# A minibinder against snaclec rhodocetin subunit alpha-like

## The starting design

The starting design was a 67-residue minibinder directed at snaclec rhodocetin subunit alpha-like, a protein from Gekkota. All structures and binding outcomes described here were predicted by computation, not measured.

Target sequence: MATHLTGLLTIALLIRGSVIAGSEESLQRVKRDDDSDERSSSGSTCPCTQGCCDEGWIQYKDACYLPELQQKRSWSNAEEYCVEREAHLASVHSHEEDNFILHLMGNVKLRPYWLGAKRIRQGQERHWMWADESPYHYERVPNFFHPGENKNNLVAGRLNDQGIILWNYEDGSVAHLFICKYSLAP

Starting binder sequence: SKLTAKEIKEVFAEFIKKGKMTPEQAEAIHKFLKNNAEGADDDDDDNWVLPNPTAEQLREWLKKILQ

Predicted complex (target, then binder):
Amino acid sequence: MATHLTGLLTIALLIRGSVIAGSEESLQRVKRDDDSDERSSSGSTCPCTQGCCDEGWIQYKDACYLPELQQKRSWSNAEEYCVEREAHLASVHSHEEDNFILHLMGNVKLRPYWLGAKRIRQGQERHWMWADESPYHYERVPNFFHPGENKNNLVAGRLNDQGIILWNYEDGSVAHLFICKYSLAP
Amino acid sequence: SKLTAKEIKEVFAEFIKKGKMTPEQAEAIHKFLKNNAEGADDDDDDNWVLPNPTAEQLREWLKKILQ
């Protein structure tokens, strides 16, 4: 049981023996109460070419993703949550990215999750855009569906256990799980 | 144009025969489309229509999502 030894003893390496040392010096070698053991980067394992994602975020290509798999929020509250973390609800720009996101979210029961799409009105027309303002070109809503008046956002999810991803229109006031994204900029 | 549930099932049968879709996928897609259709009733799989697509538009969409 190595506990906290961070290198400290296997989670569970708490053996009574340490007492003998009284000093627990091995435990105390310690102490590095010093500052900054931060990120001086232990990380020799970051494979990114443009920097690394923040701790807790998952990298795919040049972007970082944070899935929220526990607490559902309305679209606007989910976007606010992402913005507080300097991100946005995720945009999706390819089939491969769509599948990656599904994989991050797909271990949760077959439930829809928010994407970062919103429908905005300009004059008499309405058009879709991503909250992160990246170009809106890729989409997976059937092109013969039309949104109702109150459905101004998109959800995605698996259609069933077969893994087919589909998007649908959804009222932003409904609470869903979601995923935040930011780019590891140029 | 409108596409009836029967016509949709005929397109699905075509894709299943060609090995491009499994029956389980067809059932899931049928339910997804029905939830966005006119006249849909949970108990009746045969009396609803999709208000917009032609059969060819449905085929093109299926090719896209089943890749």
């Amino acid at each position: 049981m190595a506990t906290h030894l961070t290198g400290l003893l296997t989670i569970a390496l708490l053996i009574r023996g340490s007492v003998i040392a009284g000093s627990e010096e091995s435990l105390q070698r310690v102490k590095r109460d010093d500052d900054s053991d931060e990120r001086s980067s232990s990380g020799s394992t970051c494979p990114c070419t443009q920097g690394c994602c923040d701790e807790g975020w998952i990298q795919y290509k040049d972007a970082c993703y944070l899935p929220e798999l526990q607490q559902k929020r309305s679209w606007s509250n989910a976007e606010e949550y992402c913005v507080e973390r300097e991100a946005h609800l995720a945009s999706v720009h390819s089939h491969e990215e769509d599948n990656f996101i599904l994989h991050l979210m797909g271990n949760v029961k077959l439930r829809p999750y928010w994407l970062g799409a919103k429908r905005i009105r300009q004059g008499q027309e309405r058009h879709w855009m991503w909250a992160d303002e990246s170009p809106y070109h890729y989409e997976r809503v059937p092109n013969f569906f039309h949104p109702g008046e109150n459905k101004n956002n998109l959800v995605a999810g698996r259609l069933n256990d077969q893994g087919i991803i589909l998007w649908n229109y959804e009222d932003g006031s409904v609470a869903h799980l979601f995923i935040c994204k930011y780019s590891l900029a140029p | 144009s409108k596409l009836t549930a029967k016509e949709i099932k005929e397109v699905f049968a075509e894709f299943i025969k060609k090995g491009k879709m499994t029956p389980e996928q067809a059932e899931a897609i049928h339910k997804f489309l029905k939830n966005n259709a006119e006249g849909a009733d949970d108990d009746d799989d045969d009396n609803w229509v999709l208000p917009n697509p032609t059969a060819e538009q449905l085929r093109e969409w299926l090719k896209k999502i089943l890749q």

The binder sat on a largely hydrophobic surface formed by target loop residues P142, F144, F145, L159 and I164 and a strand carrying L166 and N168. From binder helix 2, Q25 touched target Q162 and I164, A28 and I29 lay against L159, and F32 reached P142, F145, L159, L166 and N168. Binder L33 met target F144 and F145, and N36 touched F145.

Binder L50, in strand 2, and P53, in the following loop, rested on target F144, while N52 hydrogen-bonded to the F144 backbone and to H146. From helix 3, W61 covered target P142, F144 and L166, and I65 touched L166.

## Helices 2 and 3 over target L159 and L166

The mutation F32Y, in helix 2, was expected to enhance affinity. Tyrosine kept all of the phenylalanine's packing and added a hydrogen bond to the backbone of target W167. The gain probably came from the hydroxyl finding a polar partner while the ring stayed among hydrophobic neighbours. This variant became the current lead.

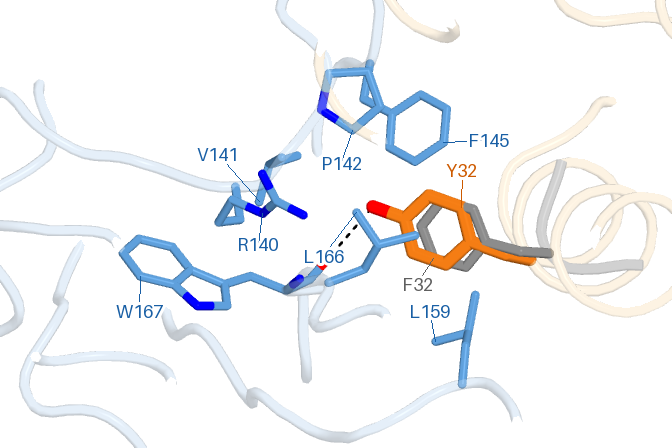
F32Y beside target P142, F145, L159, L166 and W167, with the old side chain in gray, the new one in orange and target residues in blue. These views use one predicted model apiece and draw its polar contacts as dashes; some don't hold up in repeat predictions, and the text doesn't count them.

With I65Q, in helix 3, the modelled interface deteriorated. In the current lead, isoleucine lay against target R140 and L166, whereas glutamine hydrogen-bonded to R140 and left L166. Binder W61 also lost contact with target F144. Polar bonds from Q65 and W61 to R140, and new contact between binder I29 and target I164, apparently did not repay the lost hydrophobic packing. I65 was retained.

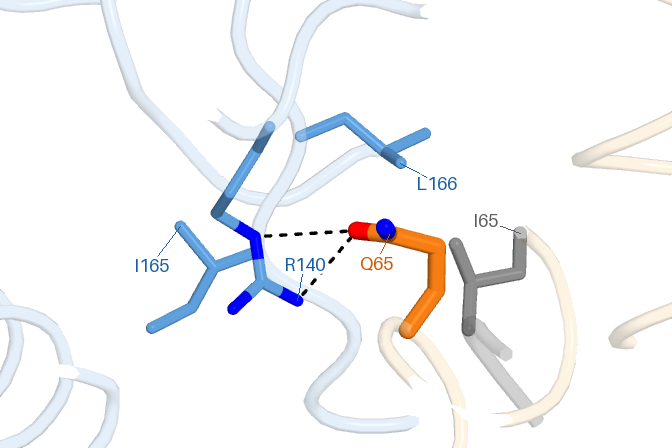
I65Q with target R140 and L166.

A28I, in helix 2, was expected to reduce affinity. The larger side chain kept alanine's contact with target L159 and extended to N160, but binder Y32 lost its own contact with L159. Although helix 3 gained contacts with target R140 and I164, a branched residue here may have crowded the fit of helix 2. The mutation was discarded.

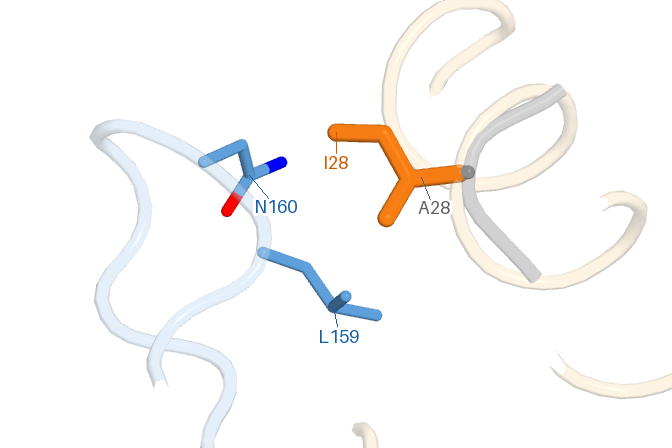
A28I with target L159 and N160.

## Position 25 and the target loop from N160 to I164

Q25E left the modelled interface about as good as before. Glutamine had touched target I164, and the similarly sized glutamate touched both I164 and Q162. The added charge formed no salt bridge, which may explain why it brought no advantage, and the current lead was kept.

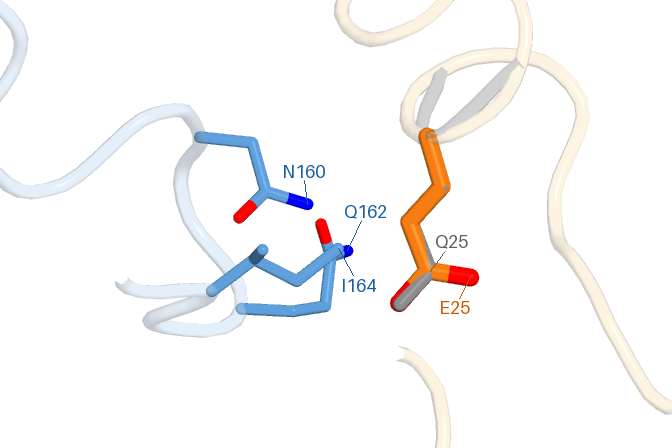
Q25E near target N160, Q162 and I164, with the old binder laid onto the new pose.

Combining K20L and Q25D was expected to reduce affinity sharply. The variant could not be placed on the target with confidence, so its contacts offered no explanation. K20, in a binder loop, had made no stable target contact, while Q25 had touched target I164. Leucine may have disturbed the loop, or aspartate, which suits helices poorly, may have weakened helix 2. The two effects could not be separated, and neither mutation was kept.

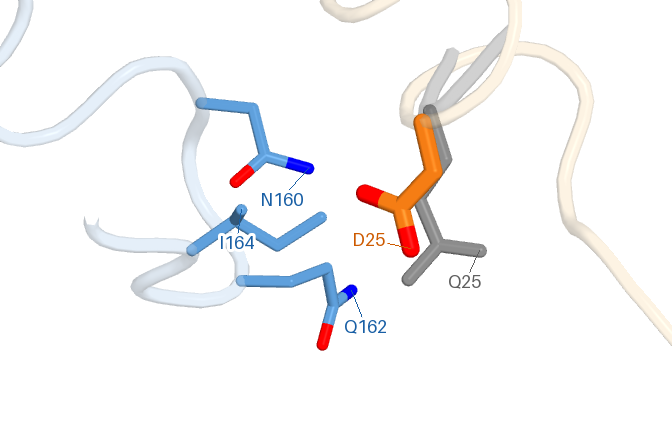
Q25D near target N160, Q162 and I164, with the variant laid onto the earlier design's pose.

For Q25N with I65M, predicted affinity was essentially unchanged. Asparagine exchanged contact with target I164 for hydrogen bonds to N160 and Q162. Methionine preserved the packing on target R140 and L166 that glutamine had lost, and its backbone bonded to R140. This was consistent with a preference for nonpolar side chains at position 65, although opposing effects of the two mutations could have cancelled. The current lead stood.

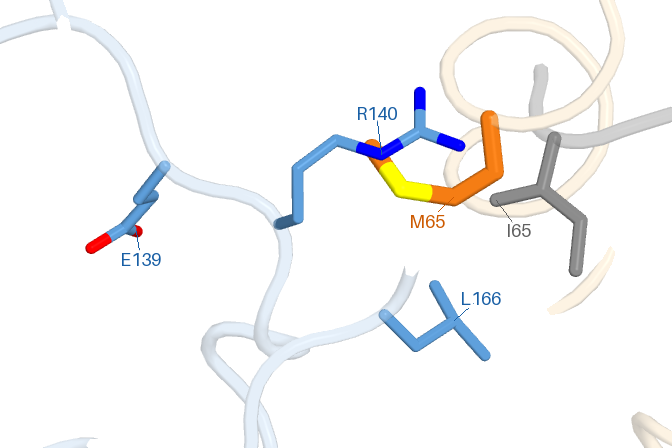
I65M with target E139, R140 and L166.

## Around target F144 and F145

The modelled interface deteriorated with N52R, in the binder loop after strand 2. Asparagine had hydrogen-bonded to the target F144 backbone and to H146, while arginine only grazed F144. The long, flexible side chain seemed to give up those bonds without supplying anything in return, and N52 stayed.

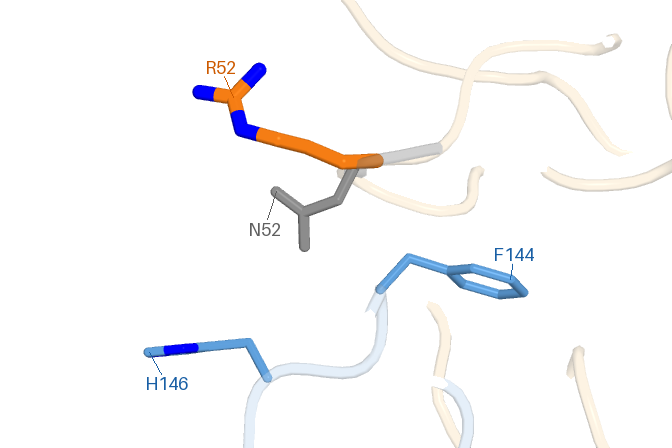
N52R with target F144 and H146.

Y32H together with L58Q caused a large deterioration of the modelled interface, and no reliable binding pose emerged. Histidine is smaller and more polar than tyrosine, and might neither fill its hydrophobic site nor reach the target W167 backbone. L58, in helix 3, had only brushed target F144, but a polar replacement could have loosened the binder's own fold. Either mutation might have been responsible, and both were dropped.

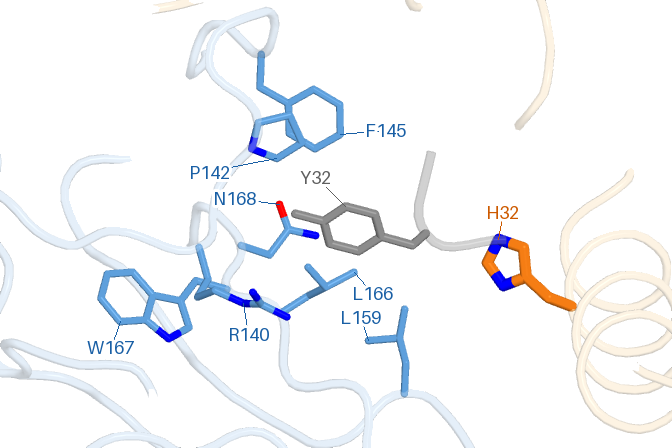
Y32H near target P142, F145, L159, L166 and W167, with the variant laid onto the earlier design's pose.

The pair Y32F and W61I was expected to reduce affinity greatly. This variant also lacked a dependable pose. Y32F removed the hydroxyl that bonded to target W167, and W61I removed the broad ring covering target P142, F144 and L166. Because the starting design had docked with F32, losing the tryptophan plausibly added to the damage, though W61I was not tested alone on the current lead. Both original residues were retained.

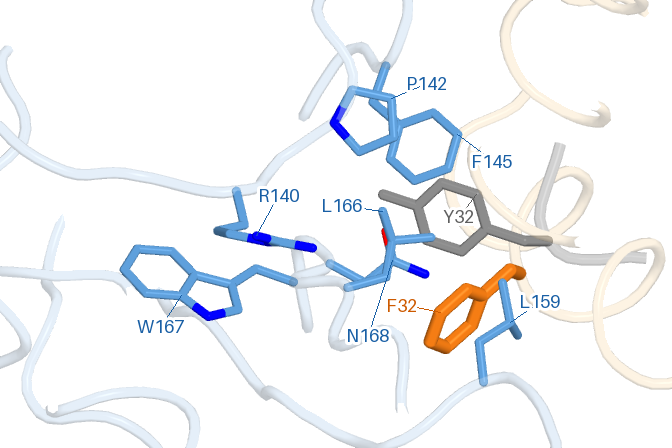
Y32F with target P142, F145, L159, L166 and W167.

L33I, in helix 2, was expected to reduce affinity. Isoleucine touched target F145 just as leucine had. Elsewhere, binder N52 lost its bond to the target F144 backbone and W61 lost contact with L166, while I29, L50 and I65 picked up contacts. Branching close to the backbone may have shifted the neighbouring side chains unfavourably, and the mutation was not adopted.

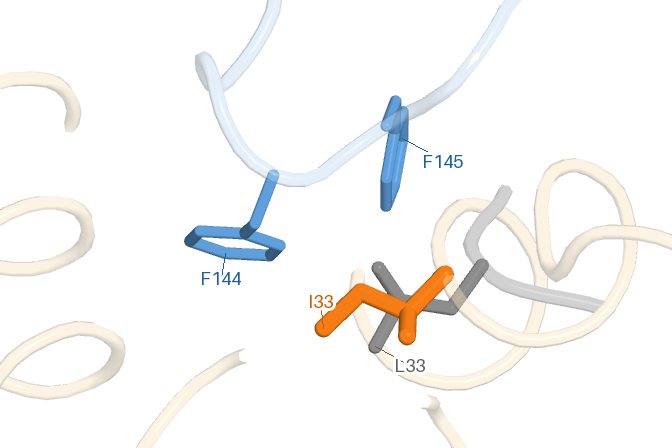
L33I with target F144 and F145.

With L50F and P53A, the modelled interface improved greatly. In strand 2, leucine had touched only target F144, whereas phenylalanine reached both F144 and F145. Alanine kept the proline's contact with F144. Binder L3 and L33 also closed onto F144, and Q57 hydrogen-bonded to target N143.

The improvement came even though binder N52 lost its hydrogen bonds and Y32 lost contact with target L159, so those interactions were dispensable in this arrangement. Fuller burial of the target's adjacent aromatic rings was a likely cause, perhaps helped by a less rigid loop, but neither mutation was tested alone. Both were carried forward in the current lead.

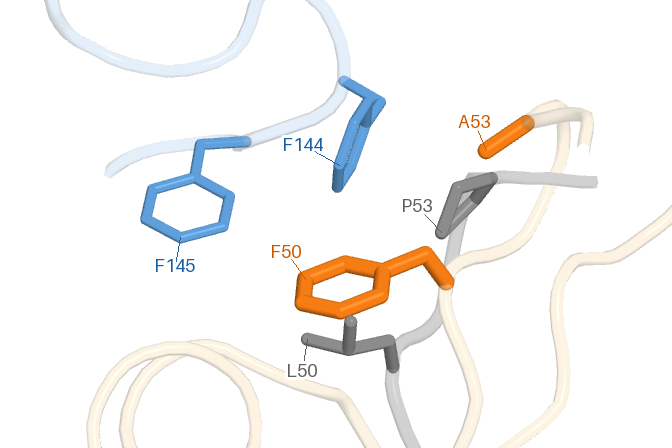
L50F and P53A with target F144 and F145.

## Helices 1 and 2 and the binder's N-terminus

Q25E with N35D, both in helix 2, had little effect on predicted affinity. The pose shifted, but E25 touched target I164 as glutamine had, and position 35 made no lasting target contact before or after. Neither new charge appeared to find a partner, and the current lead was unchanged.

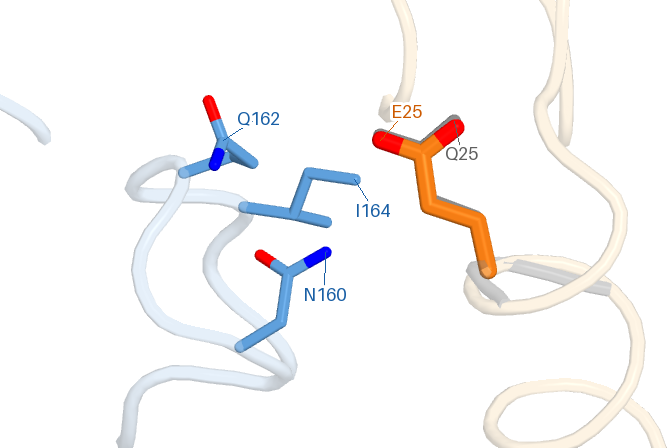
Q25E near target N160, Q162 and I164, with the old binder laid onto the new pose.

The modelled interface held steady with K9R in helix 1 and K31Q in helix 2. Neither position engaged the target consistently in either design, which probably explained why both a conservative swap and the loss of a charge were tolerated. The mutations were not kept.

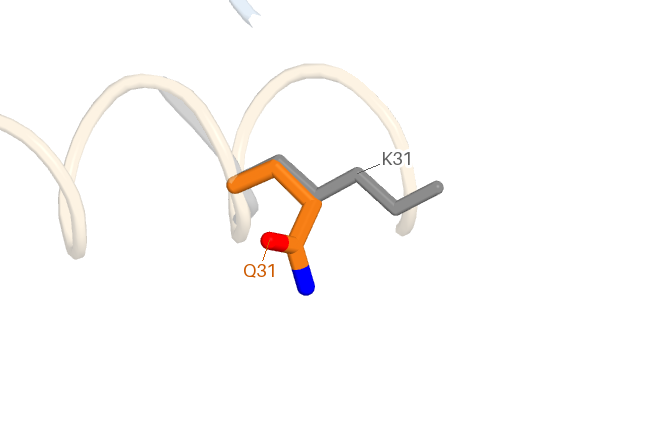
K31Q, with the old binder laid onto the new pose and no target residue close enough to be drawn.

N35D alone was expected to leave affinity about the same. Aspartate, like asparagine, stayed clear of the target. The neighbouring binder N36 gained a hydrogen bond to target N168, but this brought no evident benefit, and N35 was retained.

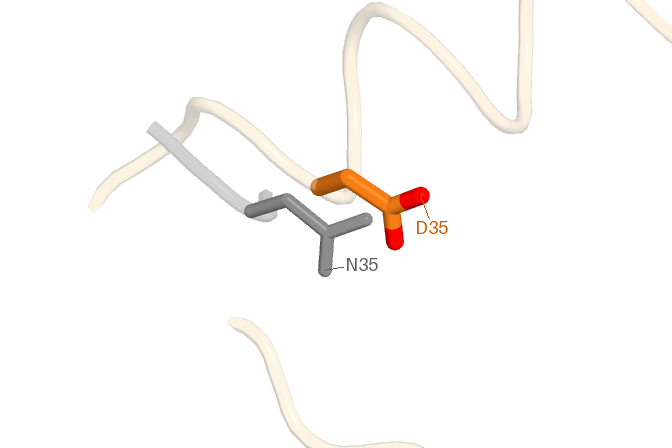
N35D, with no target residue close enough to be drawn.

Pairing S1N with N35D made no appreciable difference to the modelled interface. The binder's first residue remained without a stable contact. D35 now touched target T6 and G7, near the target's N-terminus, but this contact was absent from the other N35D variants and may have been incidental. The current lead was kept.

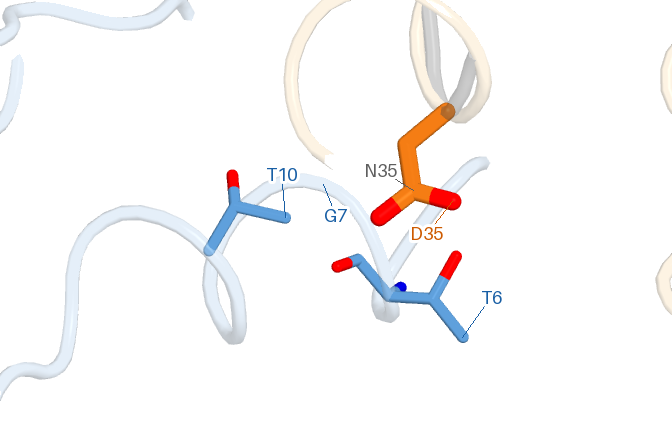
N35D near target T6, G7 and T10, with the old binder laid onto the new pose.

## The resulting design

The best design overall carried F32Y, L50F and P53A. Its interface was modelled with confidence, and its predicted affinity was much greater than that of the starting design.

Final binder sequence: SKLTAKEIKEVFAEFIKKGKMTPEQAEAIHKYLKNNAEGADDDDDDNWVFPNATAEQLREWLKKILQ

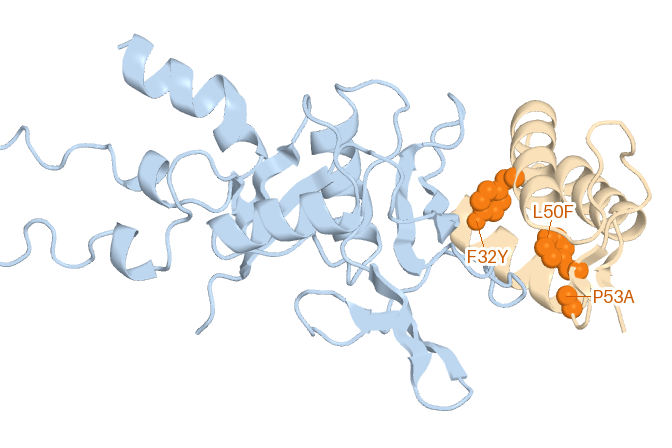
The final complex, with the target in pale blue, the binder in pale orange and side chains that differ from the start as orange spheres.

## What the target wants from a binder

The predictions favored broad hydrophobic coverage of target P142, F144, F145 and L166. Binder position 32 was best served by tyrosine, whose ring packed into this surface while the residue bonded to the target W167 backbone. F50 combined with A53 gave the largest predicted gain, enclosing target F144 and F145 with help from binder L3 and L33. In helix 3, the predictions supported keeping a large aromatic at 61 and a nonpolar side chain at 65 over target L166. Hydrogen bonds from binder Q57, W61 and K64 to target N143, R140 and E139 bordered this core.

The predictions disfavored isoleucine in place of the small A28 or of L33, glutamine at 65 and arginine at 52. The combinations K20L with Q25D, Y32H with L58Q, and Y32F with W61I were the most damaging. Glutamate or asparagine at 25 and the substitutions tried at 1, 9, 31 and 35 were tolerated without predicted benefit. Extra hydrogen bonds at the rim did little in these models, and the predictions favored preserving close packing on the target's hydrophobic patch.